Designing a minibinder against dihydrofolate reductase

The target is dihydrofolate reductase, the enzyme that reduces dihydrofolate to tetrahydrofolate. The site combines helical surface with neighboring loops and mixes nonpolar and charged side chains.

Target sequence: MNISLIAAMAIDQVIGMEKTMPWHLPGDLTWFKRNTLNKPVIMGRVTYESIGRPLPERVNIVLSSKPGVDDNVIWVSSVEEALAAAQNALAGNDDEEIIVIGGGKVYQQFLPLANKLYLTHVDAEVSGDTHFPIYEPDEWDSVFTEYHEADENNSHGYCFEILNKRI

Starting minibinder, 64 residues: SVKELFKQAMYDFLIGMGPGFESKEELRELVDYYKDNEDEVKKYWGSEFDDDLDEFVEELEELL

Predicted structure:
Amino acid sequence: MNISLIAAMAIDQVIGMEKTMPWHLPGDLTWFKRNTLNKPVIMGRVTYESIGRPLPERVNIVLSSKPGVDDNVIWVSSVEEALAAAQNALAGNDDEEIIVIGGGKVYQQFLPLANKLYLTHVDAEVSGDTHFPIYEPDEWDSVFTEYHEADENNSHGYCFEILNKRI
Amino acid sequence: SVKELFKQAMYDFLIGMGPGFESKEELRELVDYYKDNEDEVKKYWGSEFDDDLDEFVEELEELL
Repeated sequence: MNISLIAAMAIDQVIGMEKTMPWHLPGDLTWFKRNTLNKPVIMGRVTYESIGRPLPERVNIVLSSKPGVDDNVIWVSSVEEALAAAQNALAGNDDEEIIVIGGGKVYQQFLPLANKLYLTHVDAEVSGDTHFPIYEPDEWDSVFTEYHEADENNSHGYCFEILNKRI
Repeated sequence: SVKELFKQAMYDFLIGMGPGFESKEELRELVDYYKDNEDEVKKYWGSEFDDDLDEFVEELEELL
């Protein structure tokens, strides 16, 4: 089982929910879909509530210390339960990848276990107190980068990056 | 506003979510907004999303 994190972040690794971030980047939305579709996704309760509905064509696993609020997703209360639910969802899947989609606390819990990072670095200065966790550059190989300039349809410059954990 | 509702619904569509449906009245408002402001909307999202916008609105129309 491969554990990946996907995140978009401002300067200084500031993160937040899409609705609260001060940018319009349509290409980042399609990047998210492309890299999460047909894979189990793990998120915190706040991220689930911000999305408002389960993501279709992806098994949704929500990590919360509180009881679940609906029957539309798989509710778990620990990292171990999340991984068990994700492994069960991967049964018969050729791509054994699971995607952690946030937020900050959930990223912190899963980063030590992660094999791959899908990052969007947005050239925006944002005031915020939630950050993507610090990762050690010498533990990760950058294997893909794709820079996009700001233009009339993209409020900011941004760079897609994929990092693989070094053995 | 309908403009912000349309923007949010299109974000949902681009991440692979179906339209969030509260009522046929809301679907009609979004479709009407797009048809009344199509050039402005397509300029805002960019020409590479013209097909996505048309597909999104067609899905809304199919639910009416």

On the target, the site includes His24, Pro26, Leu29 and Phe32, a stretch from Ile51 to Arg58, and Asn153. All structures and binding outcomes here are calculated, not measured. Mutations are always in the binder, and each variant is built on and compared with the baseline, the best design so far.

What does Trp45Phe do in the binder's second helix? Predicted affinity falls sharply. Trp45 rests against target His24 and Pro26, and with phenylalanine the binder cannot be placed reliably. The starting design may depend on the broader surface of the indole ring.

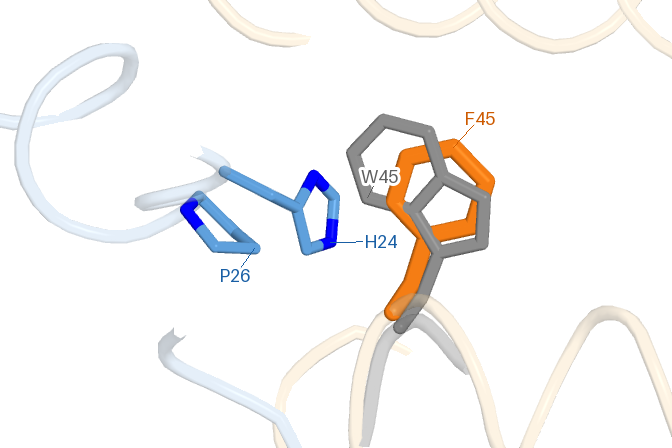
Trp45Phe is overlaid on the earlier pose, with the old side chain gray, the new one orange, and target His24 and Pro26 blue. Dashes in these pictures mark polar contacts in a single prediction; a bond that most other predictions lack is treated as absent in the text.

How does Gln8Asn + Gly16Ala fare? It is strongly disfavored by the calculation. Gln8 only grazes target Lys19, and Gly16 brushes target Lys33, Pro56 and Arg58, so lost contacts hardly explain why no dependable complex emerges. The binder's loop may need glycine's backbone freedom, but either mutation could be responsible.

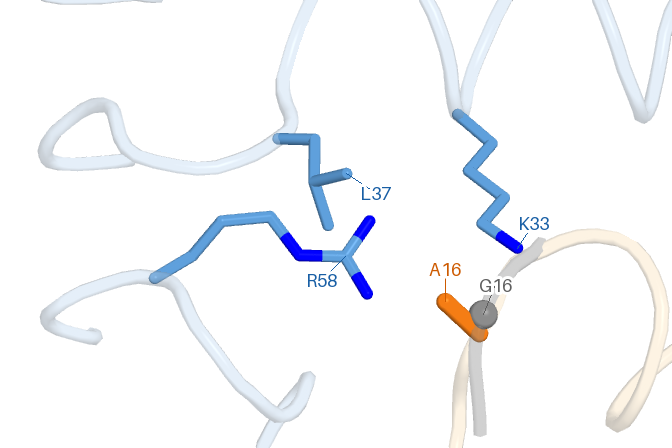
Gly16Ala is overlaid on the earlier pose near target Lys33, Leu37 and Arg58.

What follows from Met17Leu + Phe49Lys, both in loops? The pair is predicted to impair binding severely. Met17 lies against target Ile51, Arg53, Leu55 and Pro56, and Phe49 against target Pro26, whereas the variant has no clear binding mode. Both nonpolar contacts change at once, so this variant alone cannot assign blame.

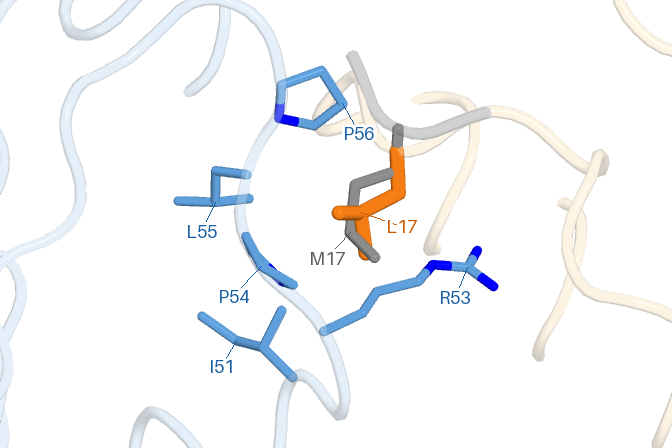
Met17Leu appears with target Ile51, Arg53, Leu55 and Pro56.

And Met17Leu by itself? Predicted affinity rises, and this becomes the baseline. Leucine keeps the contacts with target Ile51, Arg53 and Leu55, though not Pro56 in this model. Its less flexible side chain may settle into the patch at lower cost. The result points to Phe49Lys as the trouble in the previous pair, plausibly because a charged chain is a poor substitute for a ring against proline.

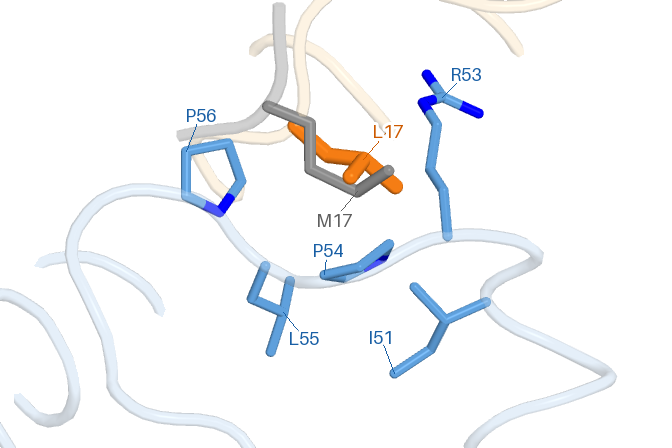
Met17Leu is shown among target Ile51, Arg53, Leu55 and Pro56.

What happens next door with Gly18Tyr? This is expected to be a much weaker binder. The backbone of Gly18 hydrogen-bonds to target Arg53, and with tyrosine no trustworthy complex is found. A large, projecting ring may not fit this part of the loop.

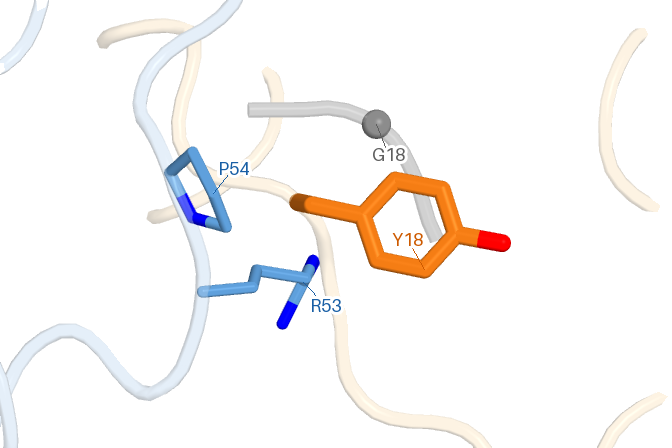
Gly18Tyr is overlaid on the earlier pose beside target Arg53 and Pro54.

How does the first helix respond to Ile15Met? Predicted binding is about the same, so Ile15 stays. Both residues press against target Leu29 and Phe32 and make a backbone hydrogen bond to target Arg58. Methionine appears to supply equivalent nonpolar surface.

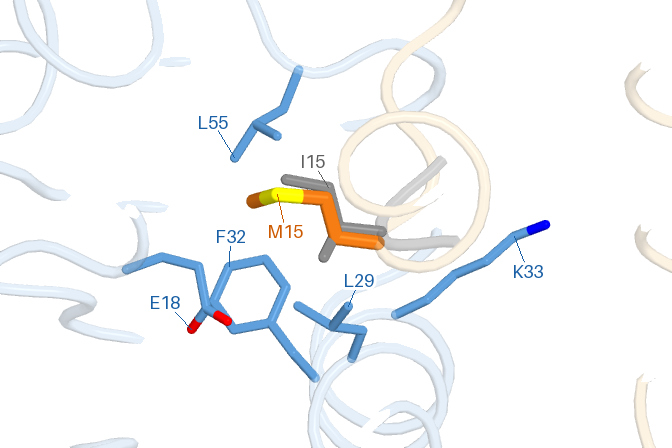
Ile15Met is drawn with target Leu29, Phe32, Lys33 and Leu55.

What is the effect of Trp45Tyr? It is predicted to diminish binding greatly. The tryptophan's packing against target His24 and Pro26 gives way to an uncertain placement of the whole binder. Tyrosine offers less ring surface and adds a hydroxyl that may lack a partner.

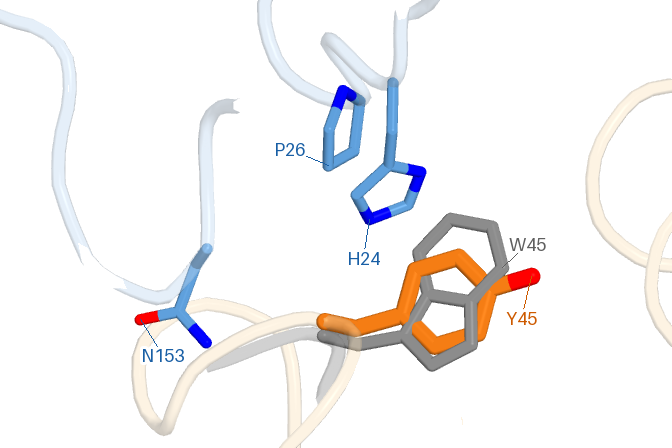
Trp45Tyr appears beside target His24, Pro26 and Asn153.

What about Tyr11Gln + Trp45Gln? The calculation strongly disfavors it. Tyr11 hydrogen-bonds to target His24 and leans on both it and Leu29, while Trp45 covers target His24 and Pro26. The variant docks unconvincingly, perhaps because flexible polar chains cannot replace these rings, though the two effects are not separated.

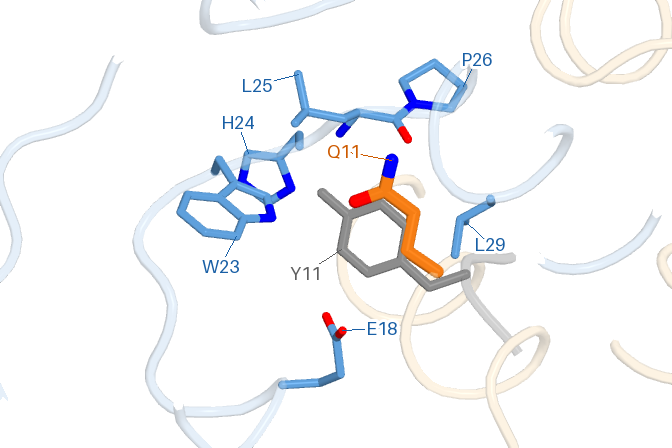
Tyr11Gln is shown with target Trp23, His24, Pro26 and Leu29.

Where does Gly18Pro lead? It is predicted to improve binding and joins the baseline. Proline retains the backbone hydrogen bond to target Arg53 and adds contact with target Pro56, although binder Gly16 loses a backbone hydrogen bond to target Arg58. Unlike tyrosine, proline is compact and restricts the backbone, which may hold the loop in a suitable shape.

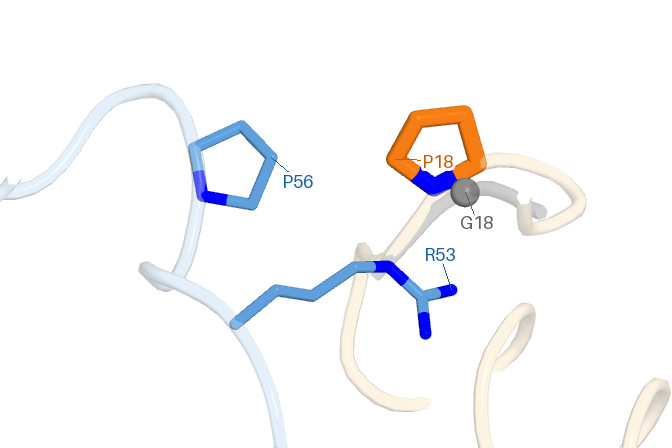
Gly18Pro is drawn with target Arg53 and Pro56.

What comes of Tyr44Phe + Trp45Phe? This is expected to be a stronger binder, and both mutations are carried forward. Tyr44 hydrogen-bonds to target His24 and, through its backbone, to target Asn153. Phe44 keeps the packing against His24 and makes a backbone hydrogen bond to it, but drops the Asn153 bond. Phe45 meets target His24 and Pro26 as tryptophan does, while binder Asp12 loses its salt bridge to target Arg53.

Since Trp45Phe alone is strongly disfavored in the starting design, context evidently matters. The neighboring rings may fit better when changed together, or the revised loop may help. The contacts do not settle which.

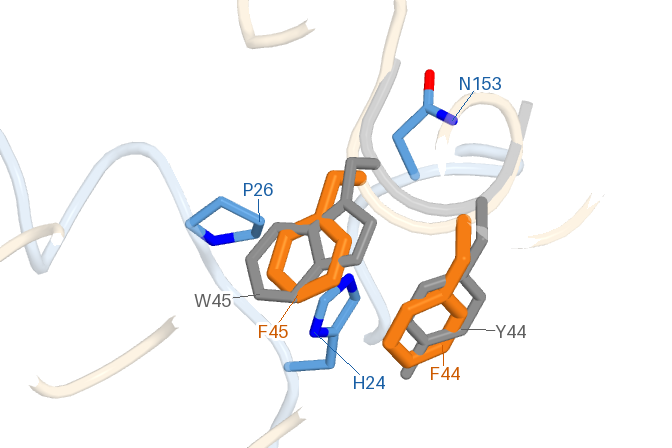
Tyr44Phe + Trp45Phe appears with target His24, Pro26 and Asn153.

How does Phe45Tyr do in this setting? Predicted affinity drops steeply. Position 45 leaves target His24 and Pro26 and finds no lasting contact. Binder Tyr11 also loses its hydrogen bond to His24, though binder Phe49 gains contact with target Thr30. The only addition is a hydroxyl, whose bulk or need for water may displace the ring.

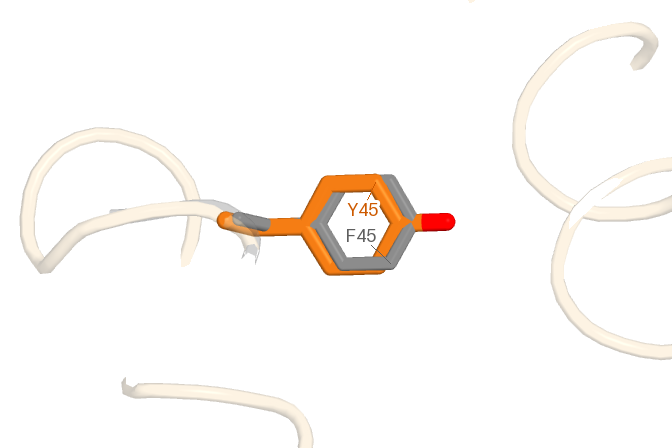
Phe45Tyr is shown with the old binder overlaid on the new pose.

What does the same substitution do as Phe49Tyr? Predicted affinity is essentially unchanged, and the baseline keeps Phe49. The ring still rests on target Pro26 and now hydrogen-bonds to the backbone of target Gly27, while binder Leu17 gains a backbone hydrogen bond to target Arg53. These bonds may merely repay the cost of shedding water.

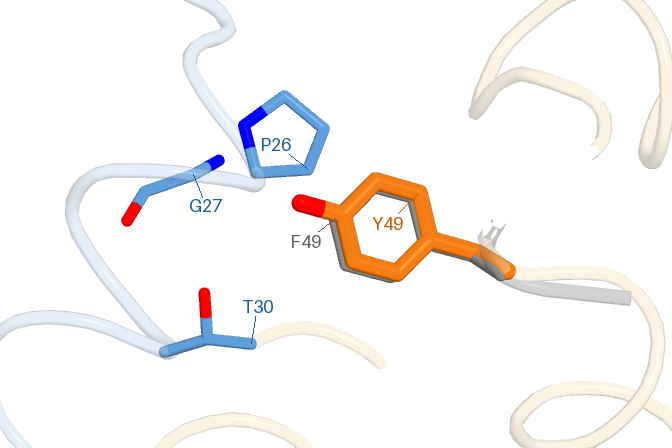
Phe49Tyr is drawn beside target Pro26, Gly27 and Thr30.

How does Tyr11Phe + Phe44Val compare? It is expected to be a far weaker binder. Both original residues touch and hydrogen-bond to target His24, and the variant has no well-defined position. Losing the hydroxyl at 11, the ring at 44, or both may loosen the hold on that histidine.

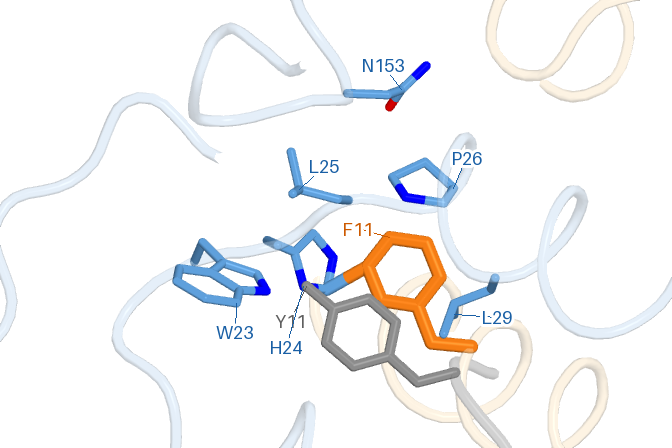
Tyr11Phe appears with target Trp23, His24, Leu29 and Asn153.

What results from Phe45Asn? Binding is predicted to suffer badly. The ring against target His24 and Pro26 is gone, and the modelled complex becomes unreliable. A short polar amide probably cannot cover these two cyclic side chains.

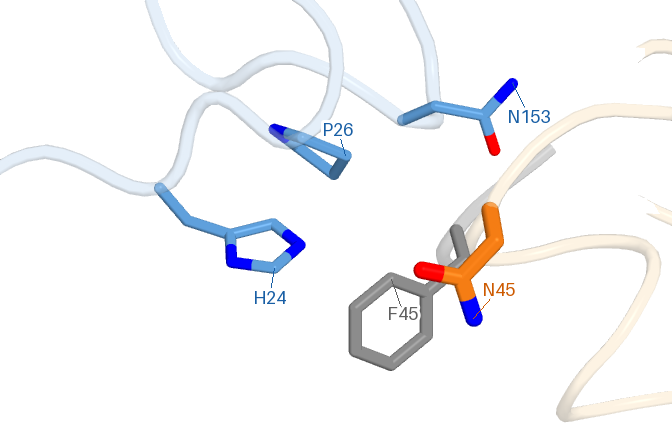
Phe45Asn is shown near target His24, Pro26 and Asn153.

What does Ile15Val + Phe49Tyr bring? Predicted affinity falls a long way. In the baseline, Ile15 meets target Leu29 and Phe32, and Phe49 meets target Pro26, but the variant yields no credible arrangement. Because Phe49Tyr alone is neutral, Ile15Val is the likely cause. Valine may be too short to fill a space that isoleucine and methionine both reach.

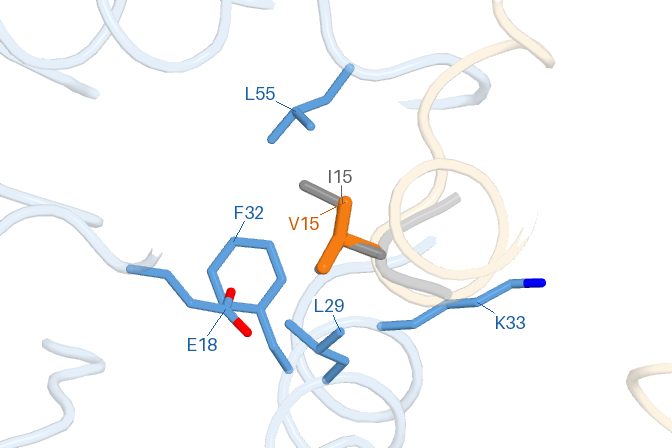
Ile15Val is drawn among target Leu29, Phe32, Lys33 and Leu55.

How does Gly16Asn + Glu22Asp turn out? It is heavily disfavored by the calculation. Gly16 only skims target Lys33, Pro56 and Arg58, and Glu22 has no persistent target contact, yet the variant cannot be docked with confidence. Both variants that replace Gly16 fare poorly, suggesting a turn with little room for a side chain, although neither isolates that mutation.

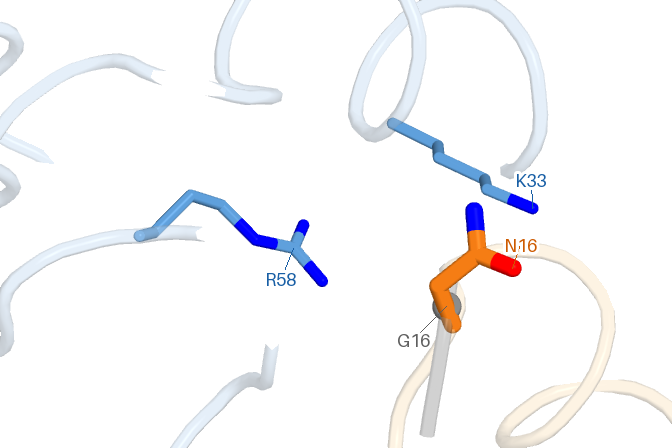
Gly16Asn is overlaid on the earlier pose beside target Lys33 and Arg58.

What happens with Phe45Ile? It is predicted to diminish binding markedly. Without the aromatic contact with target His24 and Pro26, the binder's placement is uncertain. Being nonpolar seems insufficient here, perhaps because a branched chain lacks a flat face.

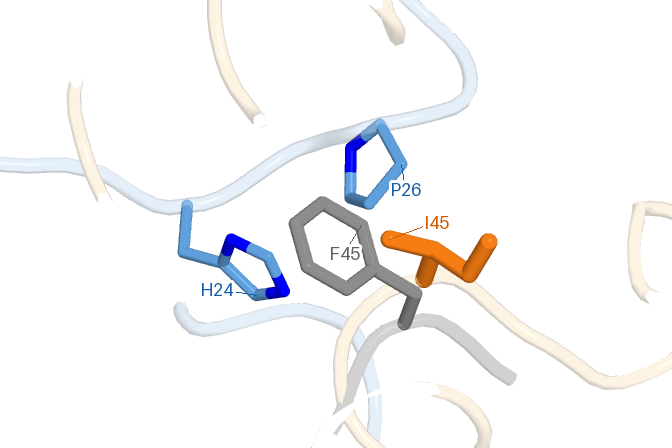
Phe45Ile is overlaid on the earlier pose with target His24 and Pro26.

What is the effect of Leu14Phe + Leu17Phe? The pair is predicted to impair binding greatly. Leu14 nestles against target Pro26, Leu29 and Thr30, and in this baseline Leu17 lies against target Arg53, Leu55 and Pro56. The variant gives no convincing complex, possibly because one or both larger rings crowd the interface.

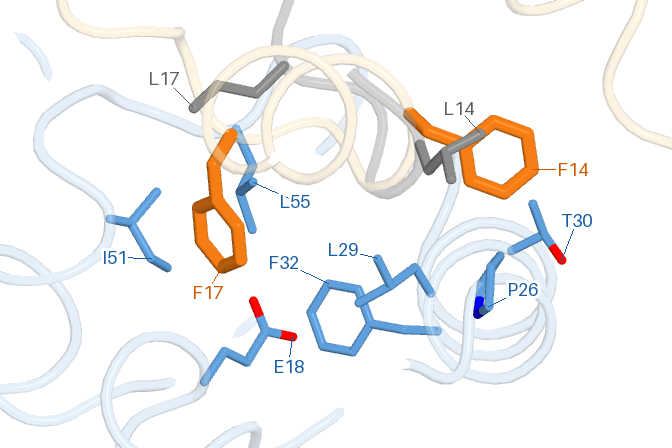
Leu14Phe + Leu17Phe is overlaid on the earlier pose with target Pro26, Leu29, Thr30, Ile51 and Leu55.

The best design overall carries Met17Leu + Gly18Pro + Tyr44Phe + Trp45Phe. It is expected to be a much stronger binder than the start, and its interface is predicted with confidence.

Final sequence: SVKELFKQAMYDFLIGLPPGFESKEELRELVDYYKDNEDEVKKFFGSEFDDDLDEFVEELEELL

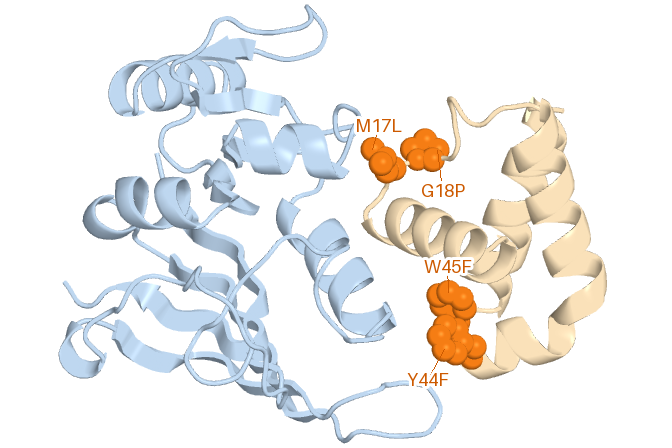
The whole final complex shows the target in pale blue and the binder in pale orange, with side chains that differ from the start as orange spheres.

Against this target, the predictions favor an aromatic cluster around its His24 and Pro26. The binder supplies this with a hydrogen-bonding Tyr11, phenylalanines together at 44 and 45, and phenylalanine or tyrosine at 49. Beside the cluster, binder Leu14 and an isoleucine or methionine at 15 cover the nonpolar surface around target Leu29 and Phe32. In the binder's loop, Leu17 and Pro18 are favored against the target stretch from Arg53 to Pro56, with binder Phe21 also resting on Arg53. Backbone hydrogen bonds from binder positions 15, 18, 43 and 44 reach target Arg58, Arg53, Asn153 and His24, respectively.

The predictions disfavor tyrosine, asparagine or isoleucine at binder position 45 and tyrosine at 18, and probably valine at 15 and lysine at 49. Paired mutations also caution, less conclusively, against replacing Gly16 or Tyr11, removing the ring at 44, or enlarging the leucines at 14 and 17. Overall, they favor closely fitted nonpolar side chains over added bulk or extra polar groups.